Student: How can a nanobody grip a helical surface where acidic side chains lie among prolines and alanines? Charges are costly to pull out of water, and small nonpolar groups offer little to bury. The target is an ABM domain-containing protein from Ceratobasidium sp. AG-Ba.

Target: MDTNLENLKGKIILHGHITAKEGQAERLQGLAKDIHDYALAGNEPGCLAHKLCRNGNDFLVFEEFASVEAVKAHRESPPFQAFLSEIEGGALSTGPPQMAFYEEV

Starting nanobody: EVQLVESGGGLVQTGDSLRLSCAASGSLDGLNFMAWFRQAPGKQRELVARVNSAGITYYADFAKVRFTISRDTAKQTVYLQMSSLRPEDTAVYYCAVYIRSKLYWGQGTQVTVSS

Predicted complex (target, then binder):
């Protein structure tokens, strides 16, 4: 297994990138904003930071979690699942989200 | 306004099968997905499976082999067929519906799997 998430200890830092298909950036932003707002509204105590950023059709998220368990809870959240469901339809983005995970040193 | 009624939970033995049902009342216009989540004592609620408005399904890793989600769109009902049940599947199972950024939960149905 070579994602490296399960091997990380302590706080988990991650960034993700996804590109909206032409004409779909506003829709992608709305779905991503739902994830952001849900996580920071007290629904995910292990989500310590969440920055959602946009340049045209390109989106960046920078996130900090207390543990691997917190990352898993974030990915299981209903707005995250709604976002994935739209991605799976193939009309929203040019490809899957590109994610990288780090532990803080 | 959407209301969800789960049914089909109960006490079963290891190896048994069980089918959960969740009927939705109200309009599902704008539906993103219907889903099953579960929560065991002392654990966080976790996704089991979801099916989107186009009928595309997704399963958590623990459910991929043993569980099947399906919809009857005419009845606005989502099902979870569970087979080869194990004690670790013991949990309250919740139906969820996500519509236009609004999340609706059912009351939950208890599934208990004895050894």
């Amino acid at each position: 297994m070579d994602t490296n998430l399960e091997n990380l200890k302590g706080k988990i830092i991650l960034h993700g990138h996804i590109t909206a298909k032409e004409g779909q950036a506003e829709r992608l932003q709305g779905l991503a904003k739902d994830i952001h707002d849900y996580a920071l509204a007290g629904n995910e105590p292990g989500c310590l930071a969440h920055k959602l950023c946009r340049n045209g059709n390109d989106f960046l998220v920078f996130e900090e979690f207390a543990s691997v368990e917190a990352v898993k809870a974030h990915r299981e959240s209903p707005p995250f699942q709604a976002f994935l469901s739209e991605i799976e339809g193939g009309a929203l983005s040019t490809g899957p989200p590109q994610m990288a995970f780090y532990e803080e040193v | 306004e959407v209301q969800l009624v789960e049914s089909g939970g109960g006490l079963v033995q290891t190896g048994d099968s069980l089918r959960l049902s969740c009927a939705a009342s109200g309009s599902l216009d704008g539906l993103n997905f219907m889903a099953w989540f579960r929560q065991a004592p002392g654990k966080q609620r976790e996704l089991v499976a979801r099916v989107n408005s186009a009928g595309i399904t997704y399963y958590a890793d623990f459910a991929k082999v043993r569980f099947t989600i399906s919809r009857d769109t005419a009845k606005q009902t989502v099902y979870l067929q569970m087979s080869s049940l194990r004690p670790e599947d013991t949990a309250v199972y919740y139906c969820a519906v996500y519509i236009r950024s609004k999340l609706y939960w059912g009351q939950g149905t208890q599934v208990t799997v004895s050894s």

Tutor: We can explore that through edits, comparing each candidate with the baseline, the best design so far. All structures and binding changes here are computed, not measured. Numbering runs sequentially along each chain, without an antibody scheme.

Student: Could F33W, in CDR1, weaken the interaction?

Tutor: Unlikely; it is predicted to strengthen it. Phe33 packs against the target's Pro78, Gln81 and Ala82. Tryptophan keeps those contacts and adds a hydrogen bond to the Pro78 backbone, which phenylalanine cannot make and which probably helps. Elsewhere, the binder's Glu46 gains a salt bridge to the target's Lys72. This candidate becomes the baseline.

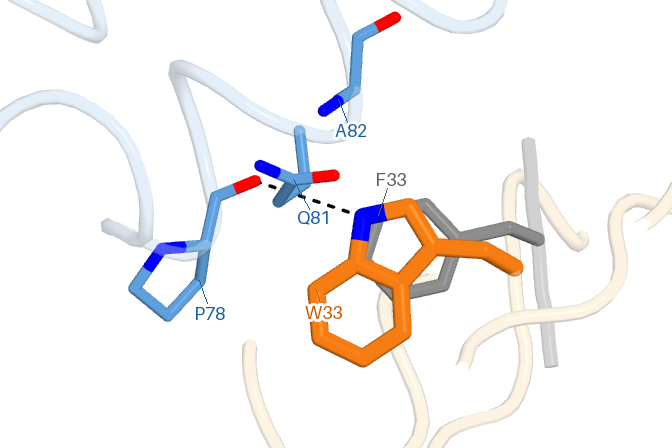
F33W beside the target's Pro78, Gln81 and Ala82, with the old side chain gray, the new one orange and target residues blue. In every panel, a dashed line is a polar contact in that particular model; only those that persist from model to model count as bonds in the text.

Student: Is the Y98I variant, in CDR3, a tighter or looser binder than the baseline?

Tutor: Much looser, by prediction. Tyr98 lies against the target's Pro78, Pro79 and Ala82, whereas isoleucine yields no reliable pose. Aromatic faces pack well on proline rings, and a shorter, branched chain may be unable to cover them.

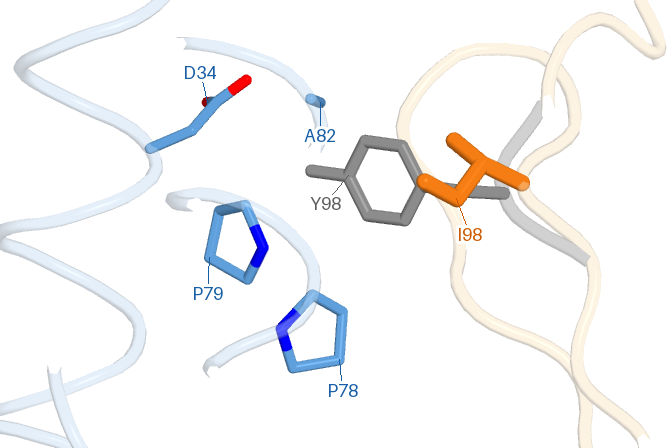
Y98I laid onto the earlier pose, near the target's Asp34, Pro78, Pro79 and Ala82.

Student: True or false: N52S+S101K would boost affinity.

Tutor: True, predicted affinity goes up. In CDR2, Ser52 gives up asparagine's hydrogen bond to the target's Ser85. In CDR3, Lys101 replaces serine's hydrogen bond to the target's Asp34 with packing and a salt bridge. The binder's Ile56 and Tyr58 also gain packing, while its Asn32 loses hydrogen bonds. Charge pairing is a plausible cause, but the edits come together, and both carry forward.

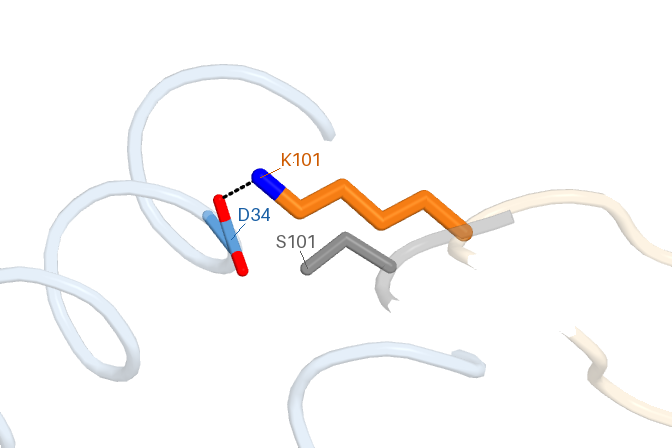
S101K beside the target's Asp34.

Student: Does N32H, in CDR1, raise, lower or preserve binding?

Tutor: It roughly preserves it in the model. Asparagine and histidine both rest on the target's Ala82, so the ring seems to add little. The baseline keeps Asn32.

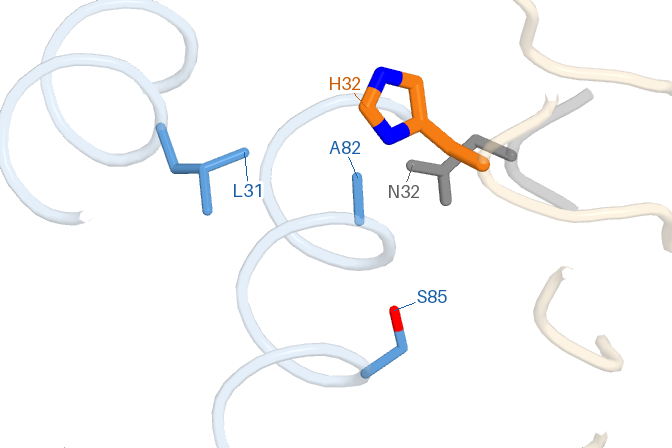
N32H near the target's Leu31, Ala82 and Ser85.

Student: How does W33F+K101S change binding?

Tutor: It sharply erodes predicted binding. Phe33 still packs but loses the hydrogen bond to the target's Pro78, and Ser101 offers Asp34 a hydrogen bond instead of a salt bridge. The Glu46 bridge to the target's Lys72 also goes. We cannot divide the cost between these reversions, but Ser52 alone does not sustain the gains.

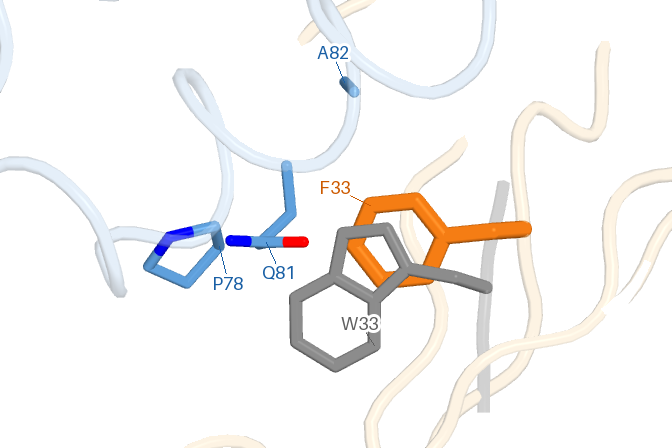
W33F beside the target's Pro78, Gln81 and Ala82.

Student: Is K101N better, worse or the same as the baseline?

Tutor: Far worse, as computed. Asparagine, shorter and neutral, only grazes the target's Asp34, where lysine packs and pairs charges. This single edit suggests that lysine's reach, charge or both matter.

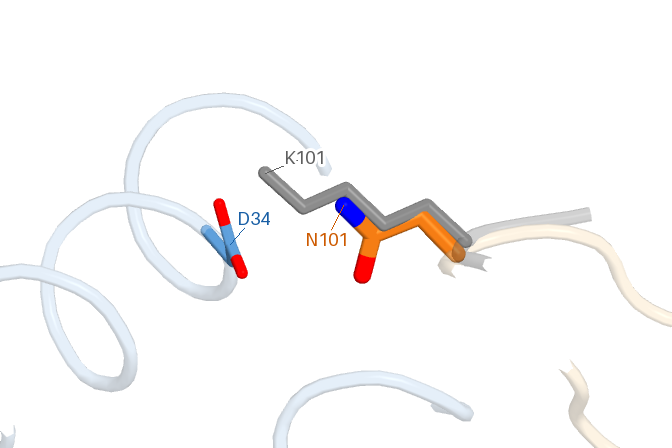
K101N beside the target's Asp34.

Student: Could Y58F+Y98A weaken the interaction?

Tutor: Yes, it likely weakens it greatly. In the baseline, Tyr58 in CDR2 packs on the target's Gln81 and Leu84, while Tyr98 covers the prolines. The candidate has no dependable pose. Losing the ring at 98 is a reasonable suspect, though this pair cannot establish that.

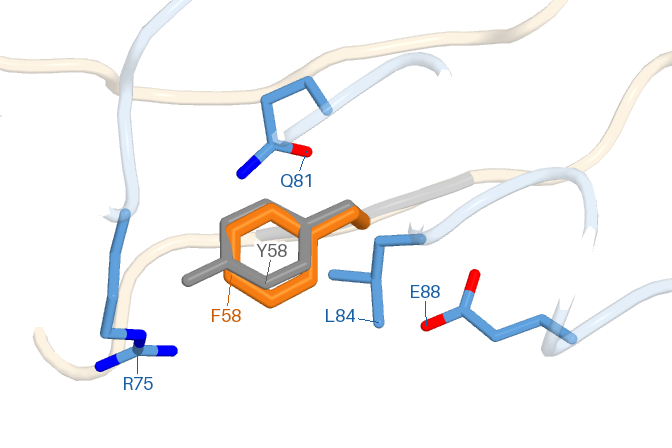
Y58F laid onto the earlier pose, near the target's Arg75, Gln81, Leu84 and Glu88.

Student: Is Y98R tighter or looser?

Tutor: Much looser, the model predicts, with no trustworthy pose. Arginine is long, but it presumably makes a poor substitute for tyrosine's ring against the target's nonpolar Pro78, Pro79 and Ala82.

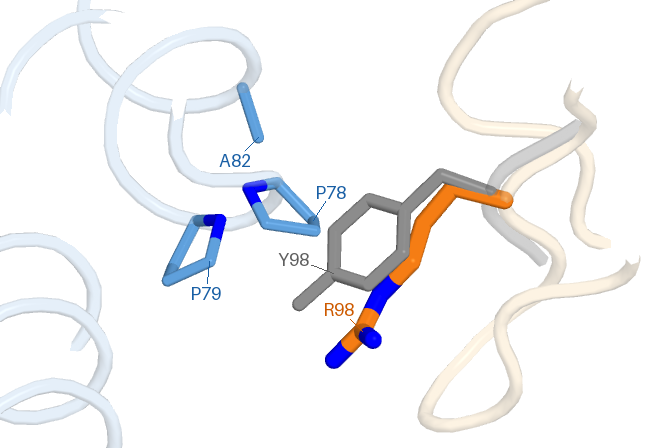
Y98R laid onto the earlier pose, near the target's Pro78, Pro79 and Ala82.

Student: True or false: I56T, in CDR2, would boost affinity.

Tutor: False; predicted affinity stays about level. Threonine keeps isoleucine's packing on the target's Glu88 and adds a hydrogen bond. That bond may merely replace ones both groups could make with water. Ile56 stays.

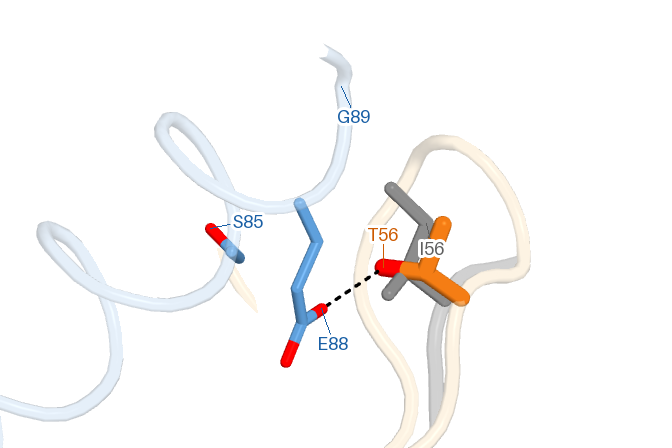
I56T near the target's Ser85, Glu88 and Gly89.

Student: Does Y58T raise, lower or preserve binding?

Tutor: It lowers predicted binding steeply. Threonine hydrogen-bonds to the target's Glu88 but gives up tyrosine's packing on Gln81 and Leu84, and the binder's Leu47 also stops packing on Gln81. The new bond apparently cannot make up for the large side chain.

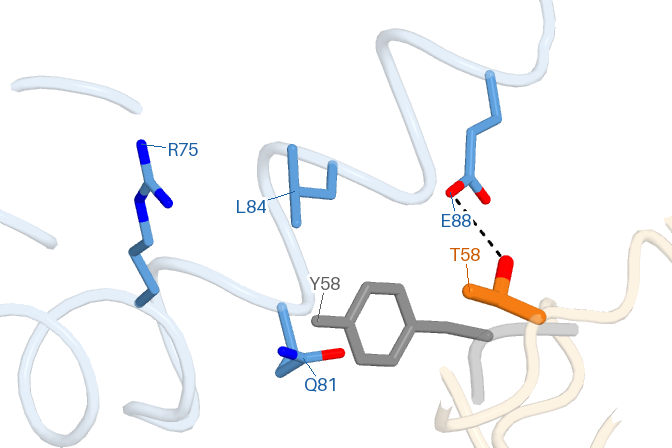
Y58T near the target's Arg75, Gln81, Leu84 and Glu88.

Student: What does Y58F alone do to binding?

Tutor: It erodes it in the prediction, though less than threonine does. Phenylalanine only brushes the target's Gln81 and Glu88, and Leu47 again loses its packing on Gln81. Tyrosine's hydroxyl may help seat the ring, although no hydrogen bond from it is evident.

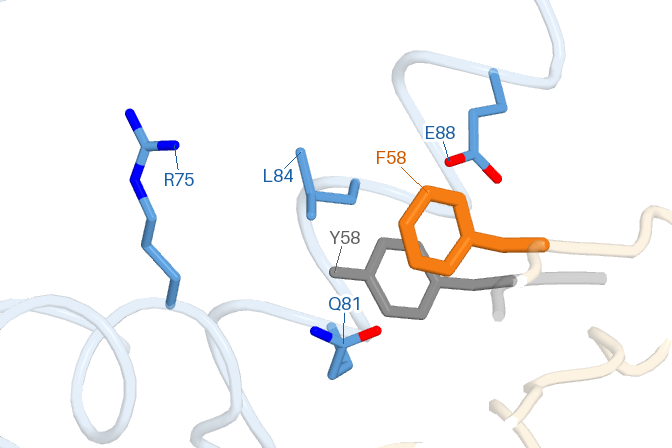
Y58F near the target's Arg75, Gln81, Leu84 and Glu88.

Student: Is T57S+Y98R better, worse or the same?

Tutor: Far worse in the model, with no convincing pose. Thr57, in CDR2, has only a glancing contact with the target's Glu88 to lose. Y98R alone is similarly damaging, so all we learn about Ser57 is that it offers no rescue.

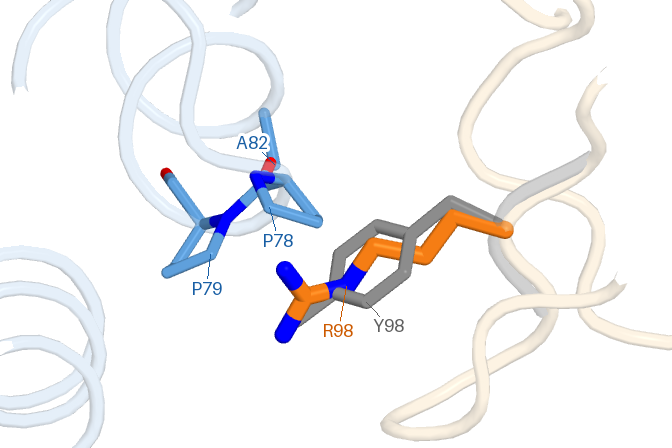
Y98R laid onto the earlier pose, near the target's Pro78, Pro79 and Ala82.

Student: Could R50S+Y98M weaken the interaction?

Tutor: Yes, it is expected to weaken it severely, and the pose is uncertain. Arg50, in CDR2, hydrogen-bonds to the target's Gln81, packs on Ser85 and forms a salt bridge with Glu88. Serine lacks that reach and charge, while methionine lacks Tyr98's ring. Either edit could be responsible, or both.

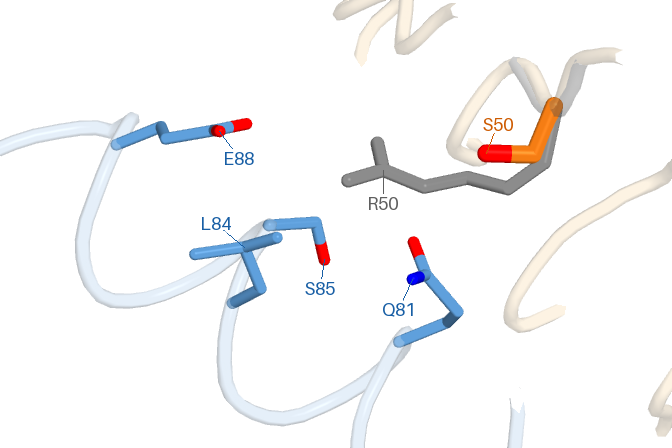
R50S laid onto the earlier pose, near the target's Gln81, Leu84, Ser85 and Glu88.

Student: Is W33A tighter or looser?

Tutor: Much looser by prediction, and no reliable pose emerges. A methyl group can supply neither tryptophan's broad contact with the target's Pro78, Gln81 and Ala82 nor its hydrogen bond, which probably explains the drop.

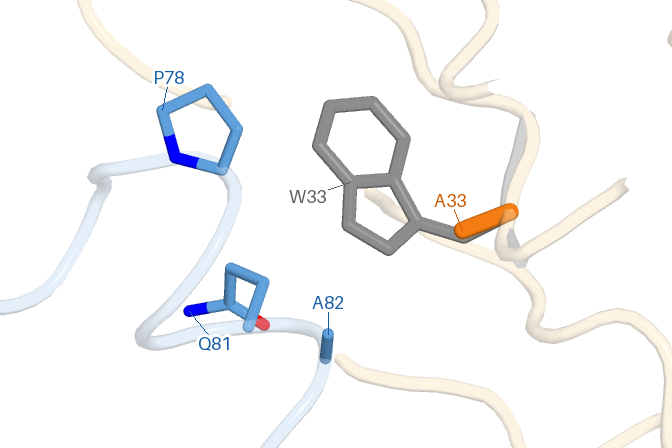
W33A laid onto the earlier pose, near the target's Pro78, Gln81 and Ala82.

Student: True or false: L103S, in CDR3, would boost affinity.

Tutor: True, computed affinity rises. Serine packs on the target's Pro78, as leucine does. The binder's Asn32 regains hydrogen bonds to the target's Ser85 and Glu86, while Leu47 loses packing on Gln81 and Tyr58 on Leu84. A smaller residue may let the binder settle differently, but the contacts give no clear explanation. This becomes the baseline.

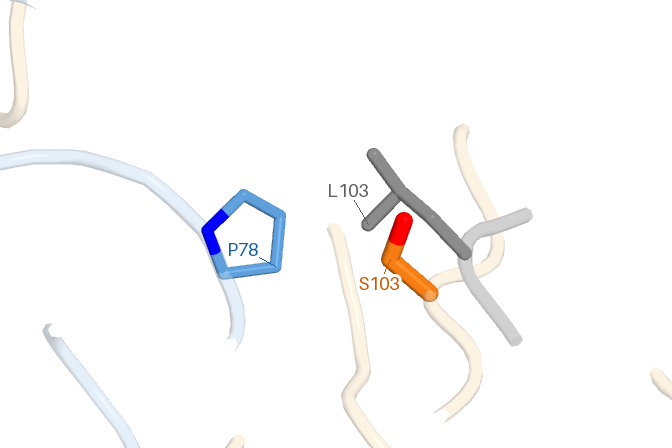
L103S beside the target's Pro78.

Student: Does W33I raise, lower or preserve binding?

Tutor: It lowers predicted binding substantially. Isoleucine still touches the target's Gln81 and Ala82 but loses both the packing and the hydrogen bond at Pro78. Neighboring Asn32 loses its contacts too, and new ones elsewhere do not compensate. Nonpolar character alone seems insufficient here.

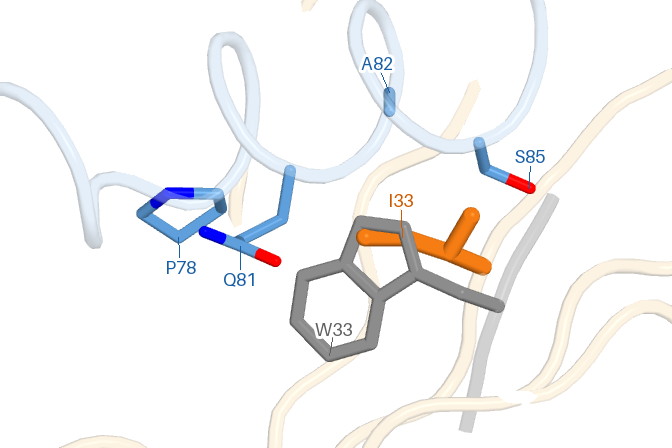
W33I near the target's Pro78, Gln81, Ala82 and Ser85.

Student: Which design comes out best overall?

Tutor: The one carrying F33W+N52S+S101K+L103S. It is predicted to bind far better than the start, with a confidently modelled interface.

Final nanobody: EVQLVESGGGLVQTGDSLRLSCAASGSLDGLNWMAWFRQAPGKQRELVARVSSAGITYYADFAKVRFTISRDTAKQTVYLQMSSLRPEDTAVYYCAVYIRKKSYWGQGTQVTVSS

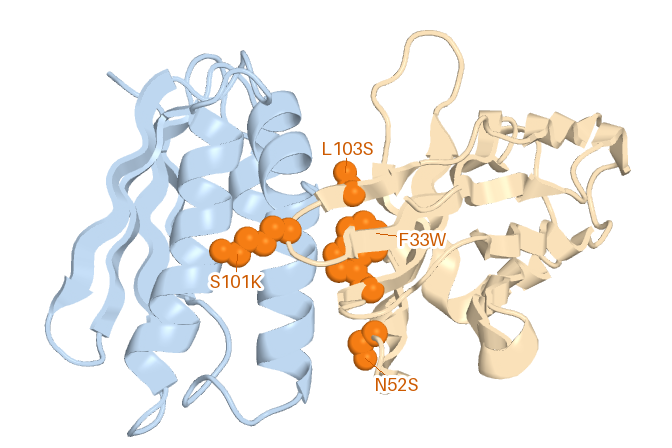
The final complex, with the target pale blue, the binder pale orange and side chains that differ from the start as orange spheres.

Student: So what does this target want from a binder?

Tutor: The predictions favor aromatic cover over its patch around Pro78 and Ala82: tryptophan at binder position 33, which also hydrogen-bonds to the backbone, and tyrosine at 98. They favor long, positive side chains at the flanking acids, with Lys101 meeting the target's Asp34 and Arg50 meeting Glu88, although Arg50 is never edited alone. The binder's Asn32 adds hydrogen bonds, and its framework residues Gln44, Glu46 and Leu47 engage the target's Glu69, Lys72 and Glu76, respectively.

Tyrosine is preferred at binder position 58, though its packing fades in the final design, and serine beats leucine at 103. Positions 32 and 56 tolerate the substitutions tried. The predictions argue against nonaromatic residues at 33 or 98, a short neutral residue at 101, and trading Tyr58's ring for a hydrogen bond.